Recognition of an LprI-family domain by a helical minibinder

A surface that mixes oily side chains with carboxylates poses an awkward chemical problem. Covering its nonpolar groups frees ordered water, but covering its acids strips away their hydration, a cost that must be repaid by polar partners. The site considered here was of this kind, with phenylalanine, leucine, valine and alanine lying among aspartates and glutamines. It belonged to a lysozyme inhibitor LprI N-terminal domain-containing protein from Pacificibacter, and the sequence used may be a single domain of that protein.

Target sequence: MKRLVFIGVLALMPSTGFADDAVLPPQEQVETCLMSQAQSGGPSISCINEAQGSCIQFISDAPQAALLCFLDAQKVWTNYIGARMDFVLEKGGDDLAAVAGIEVKFDLLQNKLQCQRMSELTMLRAAPTEQTQITAARCDATANGLVFAKLVAQSENLK

Starting binder, 91 residues: MEELLEKAIKIMRPYIRKGLPLSPEAKARIKEIAEKAGEDNVEELKEELVKIAKEEGVTDEKKAIALGMILAIGKNEEAAEALIKLYEKES

Backbone model:
Amino acid sequence: MKRLVFIGVLALMPSTGFADDAVLPPQEQVETCLMSQAQSGGPSISCINEAQGSCIQFISDAPQAALLCFLDAQKVWTNYIGARMDFVLEKGGDDLAAVAGIEVKFDLLQNKLQCQRMSELTMLRAAPTEQTQITAARCDATANGLVFAKLVAQSENLK
Amino acid sequence: MEELLEKAIKIMRPYIRKGLPLSPEAKARIKEIAEKAGEDNVEELKEELVKIAKEEGVTDEKKAIALGMILAIGKNEEAAEALIKLYEKES
């Protein structure tokens, strides 16, 4: 059985494409911003808002594009959380990853409920509008970004 | 509706982090043209979209079509669909 040929072929065909077709910057760029803010005593939300800058720029000129952008950003943050959880598992082991995973799930739920409560309070004052939908989507995306930022901060020592 | 939105975000992703590199006047002109798009006229409107985009420094014809789609989506589904089909054809 010639399994070594099998491995060699995989090594010769790495797919390390430079895809910049995401609504957020690469995960490493966001992590660099978060570490820089932590060192300077600055707030992590600045990095999340900066990462979502392209979505924010659409809000007044192309509101439906902004809505789609924030919905996609929410998915991208979820992917970054997953990738960071894989790092926590690899470097920190099963027990640390299990604890971190429970906290991530709790934080995501708590933040979603907060965004829902704010949307409901807005609708008590006025009928929902297109901008109401965008604000809700931005809240959900930002909340996921903050969960990612917290996970990065809590796992920064694992290198 | 869901399928159209999925295609729209897929087209937006390569350009979205760079913003809309257009003056307010150019955005308004491109939006007005793009919102009129339909199956019957999208090839004719392409020339106007590309011309305005080129004046603003956007030389990639696919990017010009994508910017038109971004500015038209949500206002006219038929227009957005026509521009999406045009974008896919230019590949």
């Amino acid at each position: 059985m010639k399994r070594l040929v099998f491995i060699g072929v995989l090594a010769l065909m790495p797919s390390t494409g430079f895809a910049d077709d995401a609504v957020l910057p690469p995960q490493e760029q966001v992590e660099t911003c978060l570490m820089s803010q932590a060192q300077s005593g600055g707030p992590s939300i600045s990095c999340i808002n900066e990462a979502q800058g392209s979505c924010i720029q659409f809000i007044s000129d192309a509101p439906q594009a902004a809505l789609l952008c924030f919905l996609d950003a929410q998915k991208v943050w979820t992917n970054y959380i997953g990738a960071r959880m894989d790092f926590v598992l690899e470097k920190g082991g099963d027990d640390l990853a299990a604890v971190a995973g429970i906290e991530v799930k709790f934080d995501l739920l708590q933040n979603k409920l907060q965004c829902q409560r704010m949307s409901e309070l807005t609708m008590l004052r006025a009928a929902p509008t297109e901008q109401t939908q965008i604000t809700a989507a931005r809240c959900d995306a930002t909340a996921n970004g903050l969960v990612f930022a917290k996970l990065v901060a809590q796992s920064e020592n694992l290198k | 509706m869901e399928e159209l939105l999925e295609k729209a975000i897929k087209i937006m992703r390569p350009y979205i982090r760079k913003g809309l590199p257009l003056s307010p006047e150019a955005k308004a002109r491109i939006k007005e043209i793009a919102e009129k798009a339909g199956e019957d006229n999208v090839e004719e409107l392409k020339e106007e979209l590309v011309k305005i985009a080129k004046e603003e420094g956007v030389t990639d014809e696919k990017k010009a079509i994508a910017l038109g789609m971004i500015l038209a989506i949500g206002k006219n589904e038929e227009a957005a669909e026509a521009l999406i089909k045009l974008y896919e054809k230019e590949s």

No affinities were measured; all structures and binding outcomes described here are computed predictions.

In the starting model, the binder's first helix made most of the contacts. Its Leu5, Ile9, Met12, Ile16 and Leu20 lay across the target's Val23, Phe58, Ala65, Leu68 and Cys69, while its Arg17 followed the target loop from Ala22 to Pro25. The binder's Arg13 and Lys27 formed salt bridges with the target's Asp72 and Asp61, respectively. At each step a script edited the binder, and the variant was compared with the parent, the best design up to that point.

The first step changed Arg13 to Glu, Pro14 to Ser, Lys27 to Leu and Leu71 to Met, and the target was predicted to be held more weakly. No reliable pose emerged, and the starting design remained the parent. Pro14 and Leu71 had only grazed the target, but Arg13 and Lys27 had supplied its salt bridges. Removing both cations and placing an acid near the target's Asp21 and Asp72 was a plausible cause, although the edits could not be separated.

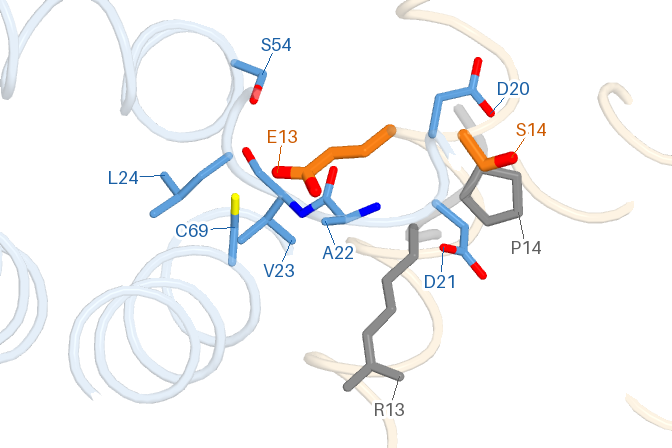
Arg13 to Glu and Pro14 to Ser, laid onto the parent's pose near target Asp20, Asp21 and Val23, with old side chains gray, new ones orange and target residues blue. In every panel, a dashed line is a polar contact in that particular model; the text goes by what most predictions agree on, which may be fewer bonds.

The variant with Ile16 to Ala and Arg17 to His showed poorer predicted binding and was set aside. Ile16 had packed against the target's Val23, Phe58 and Cys69, and Arg17 against the neighboring loop. With both shortened, the model no longer settled on a pose, perhaps because too little nonpolar surface was covered.

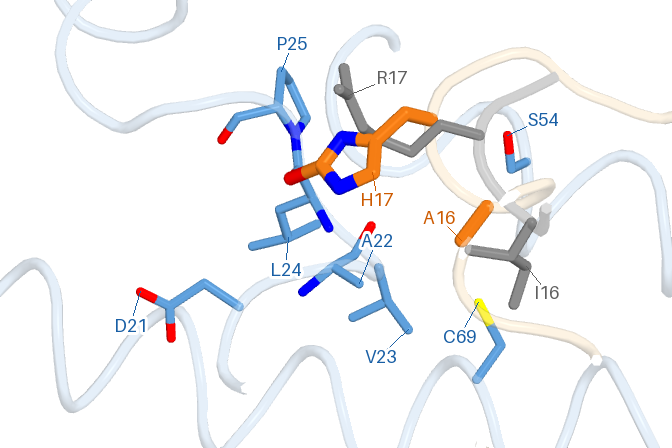
Ile16 to Ala and Arg17 to His beside target Val23, Leu24, Pro25 and Cys69.

When Pro14 to Leu and Glu35 to Ser were applied, contact with the target was expected to weaken, and neither was kept. Pro14 had merely brushed the target's Asp20 and Asp21, and Glu35, on the second helix, had no lasting contact. These interactions did not explain why the pose became uncertain.

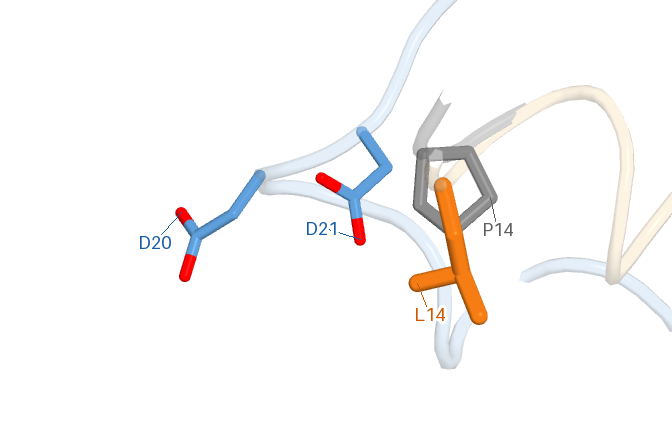
Pro14 to Leu near target Asp20 and Asp21.

With Ile73 to Val and Ala80 to Val, the modelled grip neither tightened nor loosened appreciably, so the parent stood. In a binder loop, Val73 packed on the target's Gln64 and Ala65, which isoleucine had scarcely reached; position 80 stayed clear of the interface. The backbone of binder Ile16 gained a hydrogen bond to target Ser54, but binder Leu5, Ile9 and Met12 each lost packing. Gains and losses appeared to cancel.

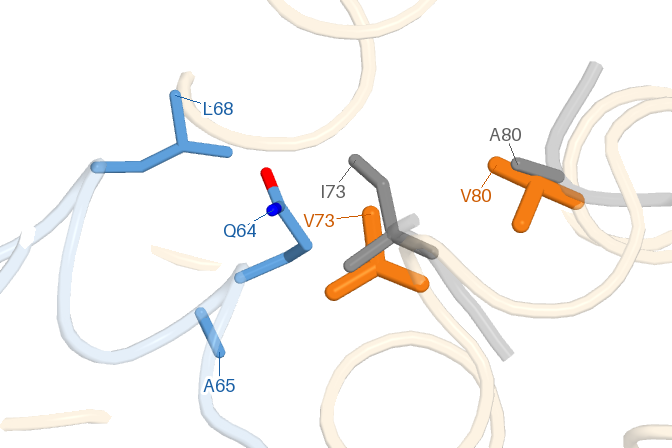
Ile73 to Val and Ala80 to Val, with target Gln64, Ala65 and Leu68.

The next step combined Leu5 to Ile, Ile9 to Thr, Lys31 to Glu and Ile70 to Val. Predicted engagement faded, no dependable pose was found, and the edits were dropped. Leu5 and Ile9 had covered the target's Leu68, and Ile70, on the fourth helix, its Phe58. Threonine and valine offered less hydrocarbon to these groups, while Glu31 put a like charge near target Asp61. Any of these could have contributed.

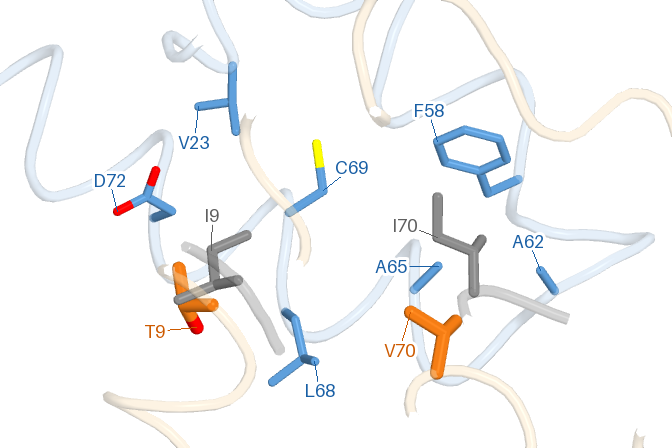
Ile9 to Thr and Ile70 to Val, with target Phe58, Leu68, Cys69 and Asp72.

With Ile9 to Leu, Met12 to Tyr, Pro14 to Leu and Leu20 to Ser, the target was expected to be held more weakly, and the parent was retained. Met12 had rested on the target's Ala65, where a rigid ring may have fitted poorly, and serine could hardly replace the packing of Leu20 on target Phe58. Without a trustworthy pose, these remained conjectures.

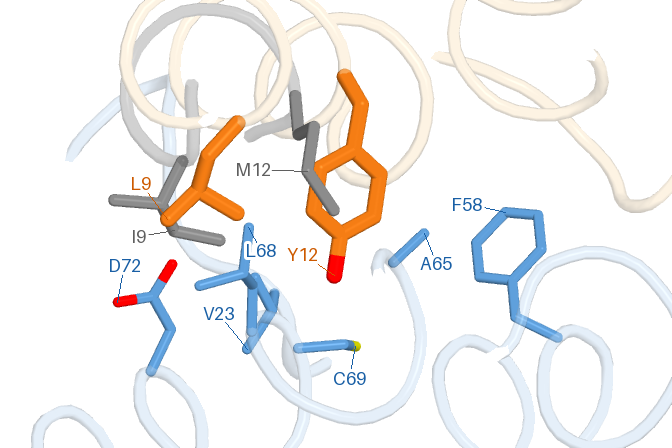
Met12 to Tyr and Ile9 to Leu beside target Ala65, Leu68, Cys69 and Asp72.

The Arg17 to Glu and Lys27 to Gln variant showed poorer computed binding, lacked a settled pose and was discarded. Glutamine could not reproduce the salt bridge from Lys27 to target Asp61, and glutamate replaced the long side chain lying on the target loop with a shorter, acidic one. Both edits made the binder less positive toward an acidic site, a possible reason for the loss.

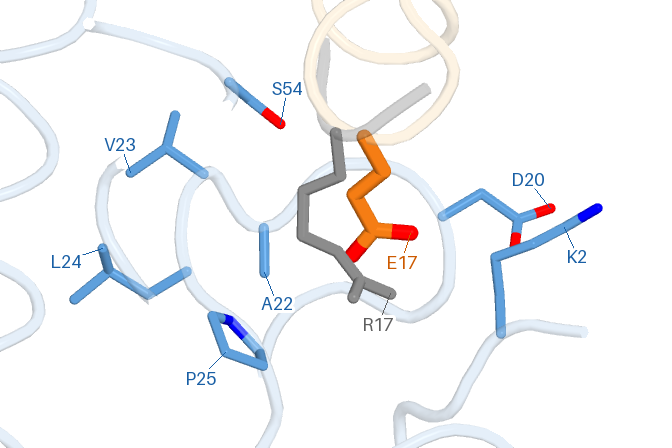
Arg17 to Glu near target Asp20, Ala22, Val23, Leu24 and Pro25.

When Pro21 to Ser was applied alone, contact was predicted to weaken, and the edit was not adopted. Pro21 had made no persistent contact with the target, yet the variant could not be placed with confidence. The contacts offered no explanation.

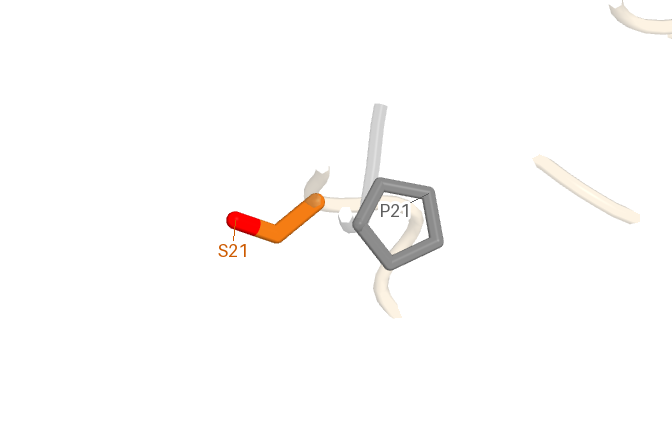
Pro21 to Ser laid onto the parent's pose, with no target residue close enough to be drawn.

With Ile9 to Phe and Ile16 to Phe, the predicted grip tightened greatly, and this variant became the parent. Phe9 kept the target's Leu68 and Asp72 and added Cys69. Phe16 kept target Val23, Phe58 and Cys69, added Ala65, and hydrogen-bonded through its backbone to Gln57. Binder Ile73 settled onto target Gln64 and Ala65, while binder Leu5 and Met12 lost their packing. The rings, two helical turns apart on the same face, probably filled the nonpolar patch more completely than the isoleucines had. Neither was tested alone, so the credit belonged to the pair.

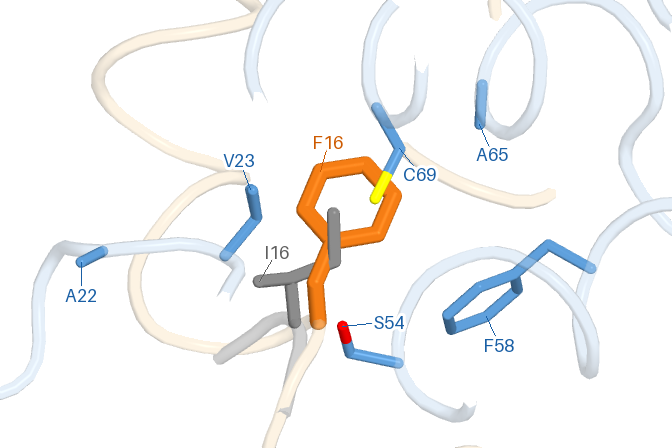
Ile16 to Phe among target Val23, Phe58, Ala65 and Cys69.

For the Pro14 to Tyr variant, predicted engagement fell steeply, and the edit was rejected. In the new parent, Pro14 packed against the target's Asp21; with tyrosine there was no credible pose. Serine and leucine at this position had also accompanied lost poses, which suggested that proline's compact ring or its restraint of the backbone mattered.

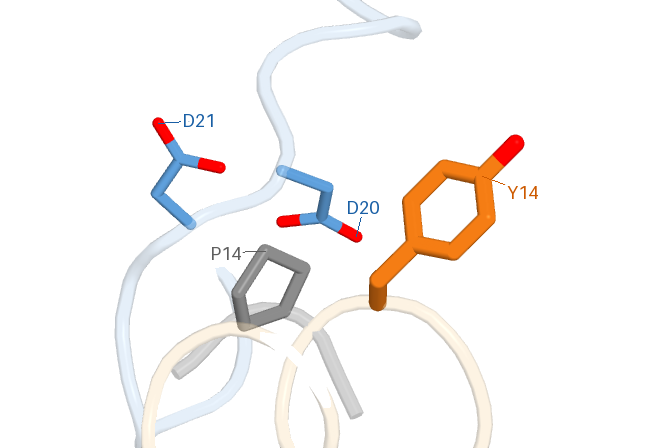
Pro14 to Tyr beside target Asp20 and Asp21.

With Arg13 to Tyr, Lys31 to Arg, Ile70 to Tyr and Leu71 to Ala, the target was predicted to be held far more weakly, and the parent was unchanged. Lys31 and Leu71 had been marginal contacts, but Tyr13 removed the cation paired with target Asp72, and Tyr70 placed a larger ring where isoleucine had met target Phe58. Lost charge pairing or crowding could have accounted for the absence of a reliable pose.

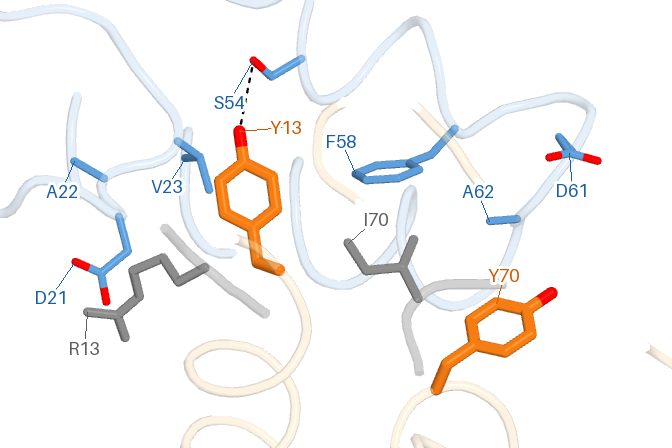
Arg13 to Tyr and Ile70 to Tyr, with target Asp21, Val23, Phe58 and Asp61.

The Arg17 to Trp variant showed much poorer predicted binding and was not pursued. Arginine had packed on the target's Val23, Leu24 and Pro25; tryptophan gave up Val23 and reached Pro26 instead. Binder Leu5 and Phe9 gained contacts, but Phe16 lost target Ala65 and its hydrogen bond to Gln57, and Ile73 lost target Gln64. The broad indole seemed to shift the binder at the expense of its central packing, and it also removed a positive charge.

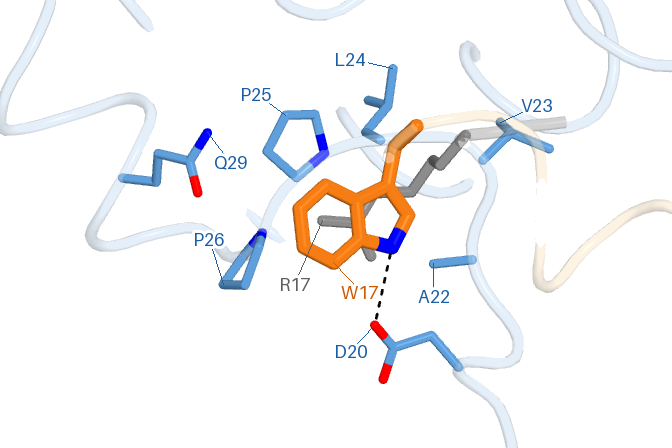
Arg17 to Trp along target Val23, Leu24, Pro25 and Pro26.

When Met12 to Ile, Pro21 to Ser, Glu77 to Pro and Ala80 to Val were applied together, contact was predicted to strengthen, and all four passed into a new parent. Met12 had only brushed target Leu68, and none of the new residues touched the target steadily. Elsewhere, binder Arg13 gained packing on target Asp72 and Leu20 on target Gln57, while binder Lys27 traded packing on target Asp61 for a hydrogen bond to the Gln57 backbone. The effect was presumably indirect and could not be assigned to one edit. Ser21, unfavorable alone in the starting design, was at least tolerated here.

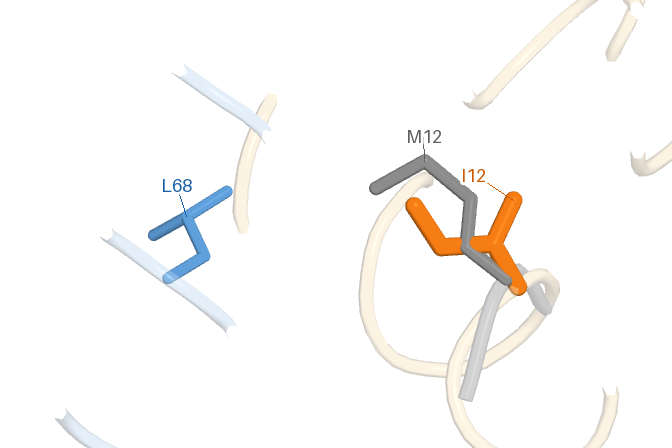
Met12 to Ile near target Leu68.

With Arg13 to Asn, the modelled grip loosened, and arginine was retained. It had hydrogen-bonded to the backbone of target Asp21 while packing on Asp72 and forming a salt bridge with it. Asparagine kept only a hydrogen bond to Asp72, and new packing of binder Arg17 on target Ser54 did not compensate. This isolated edit implied that both reach and charge were useful, in keeping with the earlier glutamate and tyrosine variants.

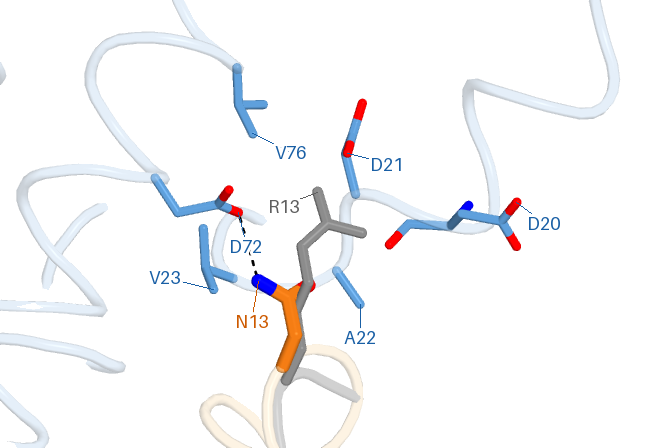
Arg13 to Asn with target Asp21, Val23, Asp72 and Val76.

For the variant with Arg17 to Asp and Lys31 to Met, engagement was expected to fade, and it was set aside. Asp17 left the target loop and only grazed Ser54 and Gln57, while Met31 could not make the hydrogen bond that lysine had donated to the backbone of target Asp61. Binder Lys75 took up such a bond and other contacts appeared, but binder Phe16 and Leu20 lost their hold on target Gln57. Each edit had removed an interaction, so both may have contributed.

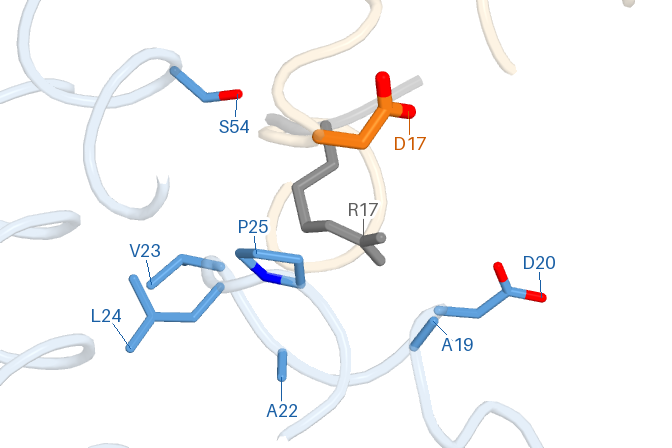
Arg17 to Asp near target Val23, Leu24, Pro25 and Ser54.

With Lys63 to Gly, the target was predicted to be held more tightly, and the variant became the parent. Neither residue at this position on the fourth helix made steady contact. Binder Lys27, however, gave up its salt bridge with target Asp61 and its bond to the Gln57 backbone, instead packing on Gln57 and hydrogen-bonding to its side chain. The backbone of binder Leu20 also bonded to that glutamine. A small adjustment of the binder's helices may have been responsible, and the Asp61 salt bridge was evidently dispensable.

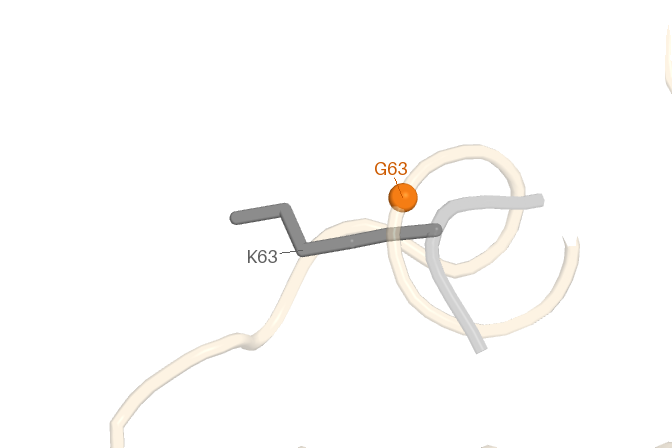
Lys63 to Gly, with no target residue close enough to be drawn.

The variant combining Phe9 to Asn, Arg17 to Leu, Lys27 to Arg and Ile73 to Thr showed far poorer predicted binding, had no secure pose and was discarded. Phe9 had covered the target's Leu68, and Ile73 its Gln64 and Ala65; both became smaller and more polar. The side chains serving the target loop and Gln57 changed as well, so the damage could not be localized.

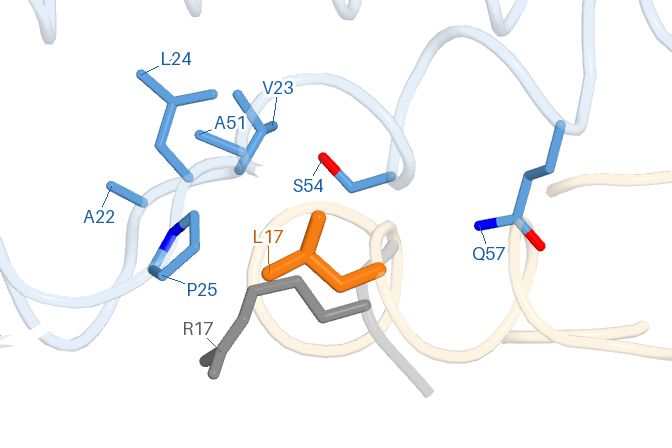
Arg17 to Leu, laid onto the parent's pose near target Val23, Leu24, Pro25 and Ser54.

When Arg17 to Tyr and Lys27 to His were applied, contact was predicted to weaken sharply, and the parent was kept. Tyr17 retained target Leu24 and Pro25 and hydrogen-bonded to Gln29, but, like tryptophan, lost Val23. His27 stayed on target Phe58 and exchanged Gln57 for Asp61. Despite gains by binder Phe9 and Lys75, Leu20 lost its packing on target Gln57 and Lys31 its bond to the Asp61 backbone. The new hydrogen bonds apparently did not repay those losses.

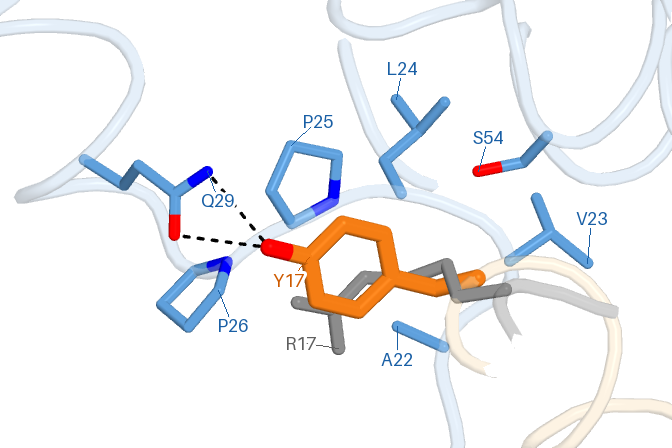
Arg17 to Tyr with target Val23, Leu24, Pro25 and Gln29.

The best design overall was therefore the one reached with Lys63 to Gly, which also carried Phe9, Ile12, Phe16, Ser21, Pro77 and Val80. It was predicted to bind far better than the start, with a confidently modelled interface.

Final binder: MEELLEKAFKIIRPYFRKGLSLSPEAKARIKEIAEKAGEDNVEELKEELVKIAKEEGVTDEKGAIALGMILAIGKNPEAVEALIKLYEKES

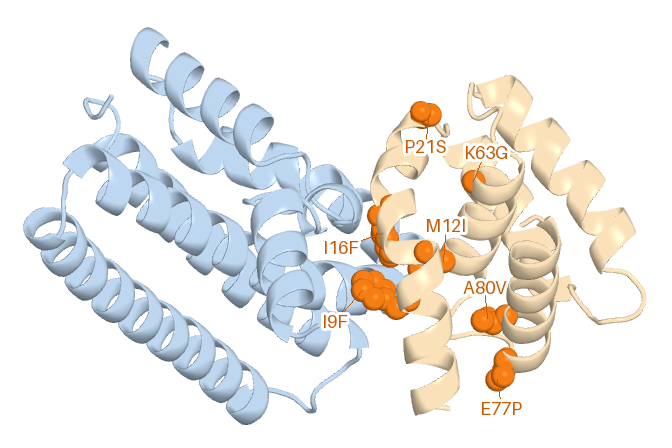
The whole final complex, with the target pale blue, the binder pale orange and the side chains that differ from the start as orange spheres.

The predictions favored a nonpolar center built on phenylalanines at binder positions 9 and 16, together covering the target's Val23, Phe58, Ala65, Leu68 and Cys69. Aliphatic side chains supported it, with binder Ile70 and Leu71 on target Phe58 and Ile73 on target Gln64 and Ala65. At the margins they favored long, flexible cations: binder Arg13 between target Asp21 and Asp72, Arg17 along target Val23 to Pro25, and Lys31 at the backbone of target Asp61. Target Gln57 was best served by binder Lys27 and the backbones of Phe16 and Leu20, and target Asp21 by retaining binder Pro14.

The predictions disfavored aromatic rings at binder positions 14 and 17 and a short neutral side chain at 13. Less certainly, because those edits came in groups, they also disfavored acids facing the site and smaller or polar residues in the nonpolar center. Positions outside the interface still affected predicted binding, and were best judged in the parent at hand.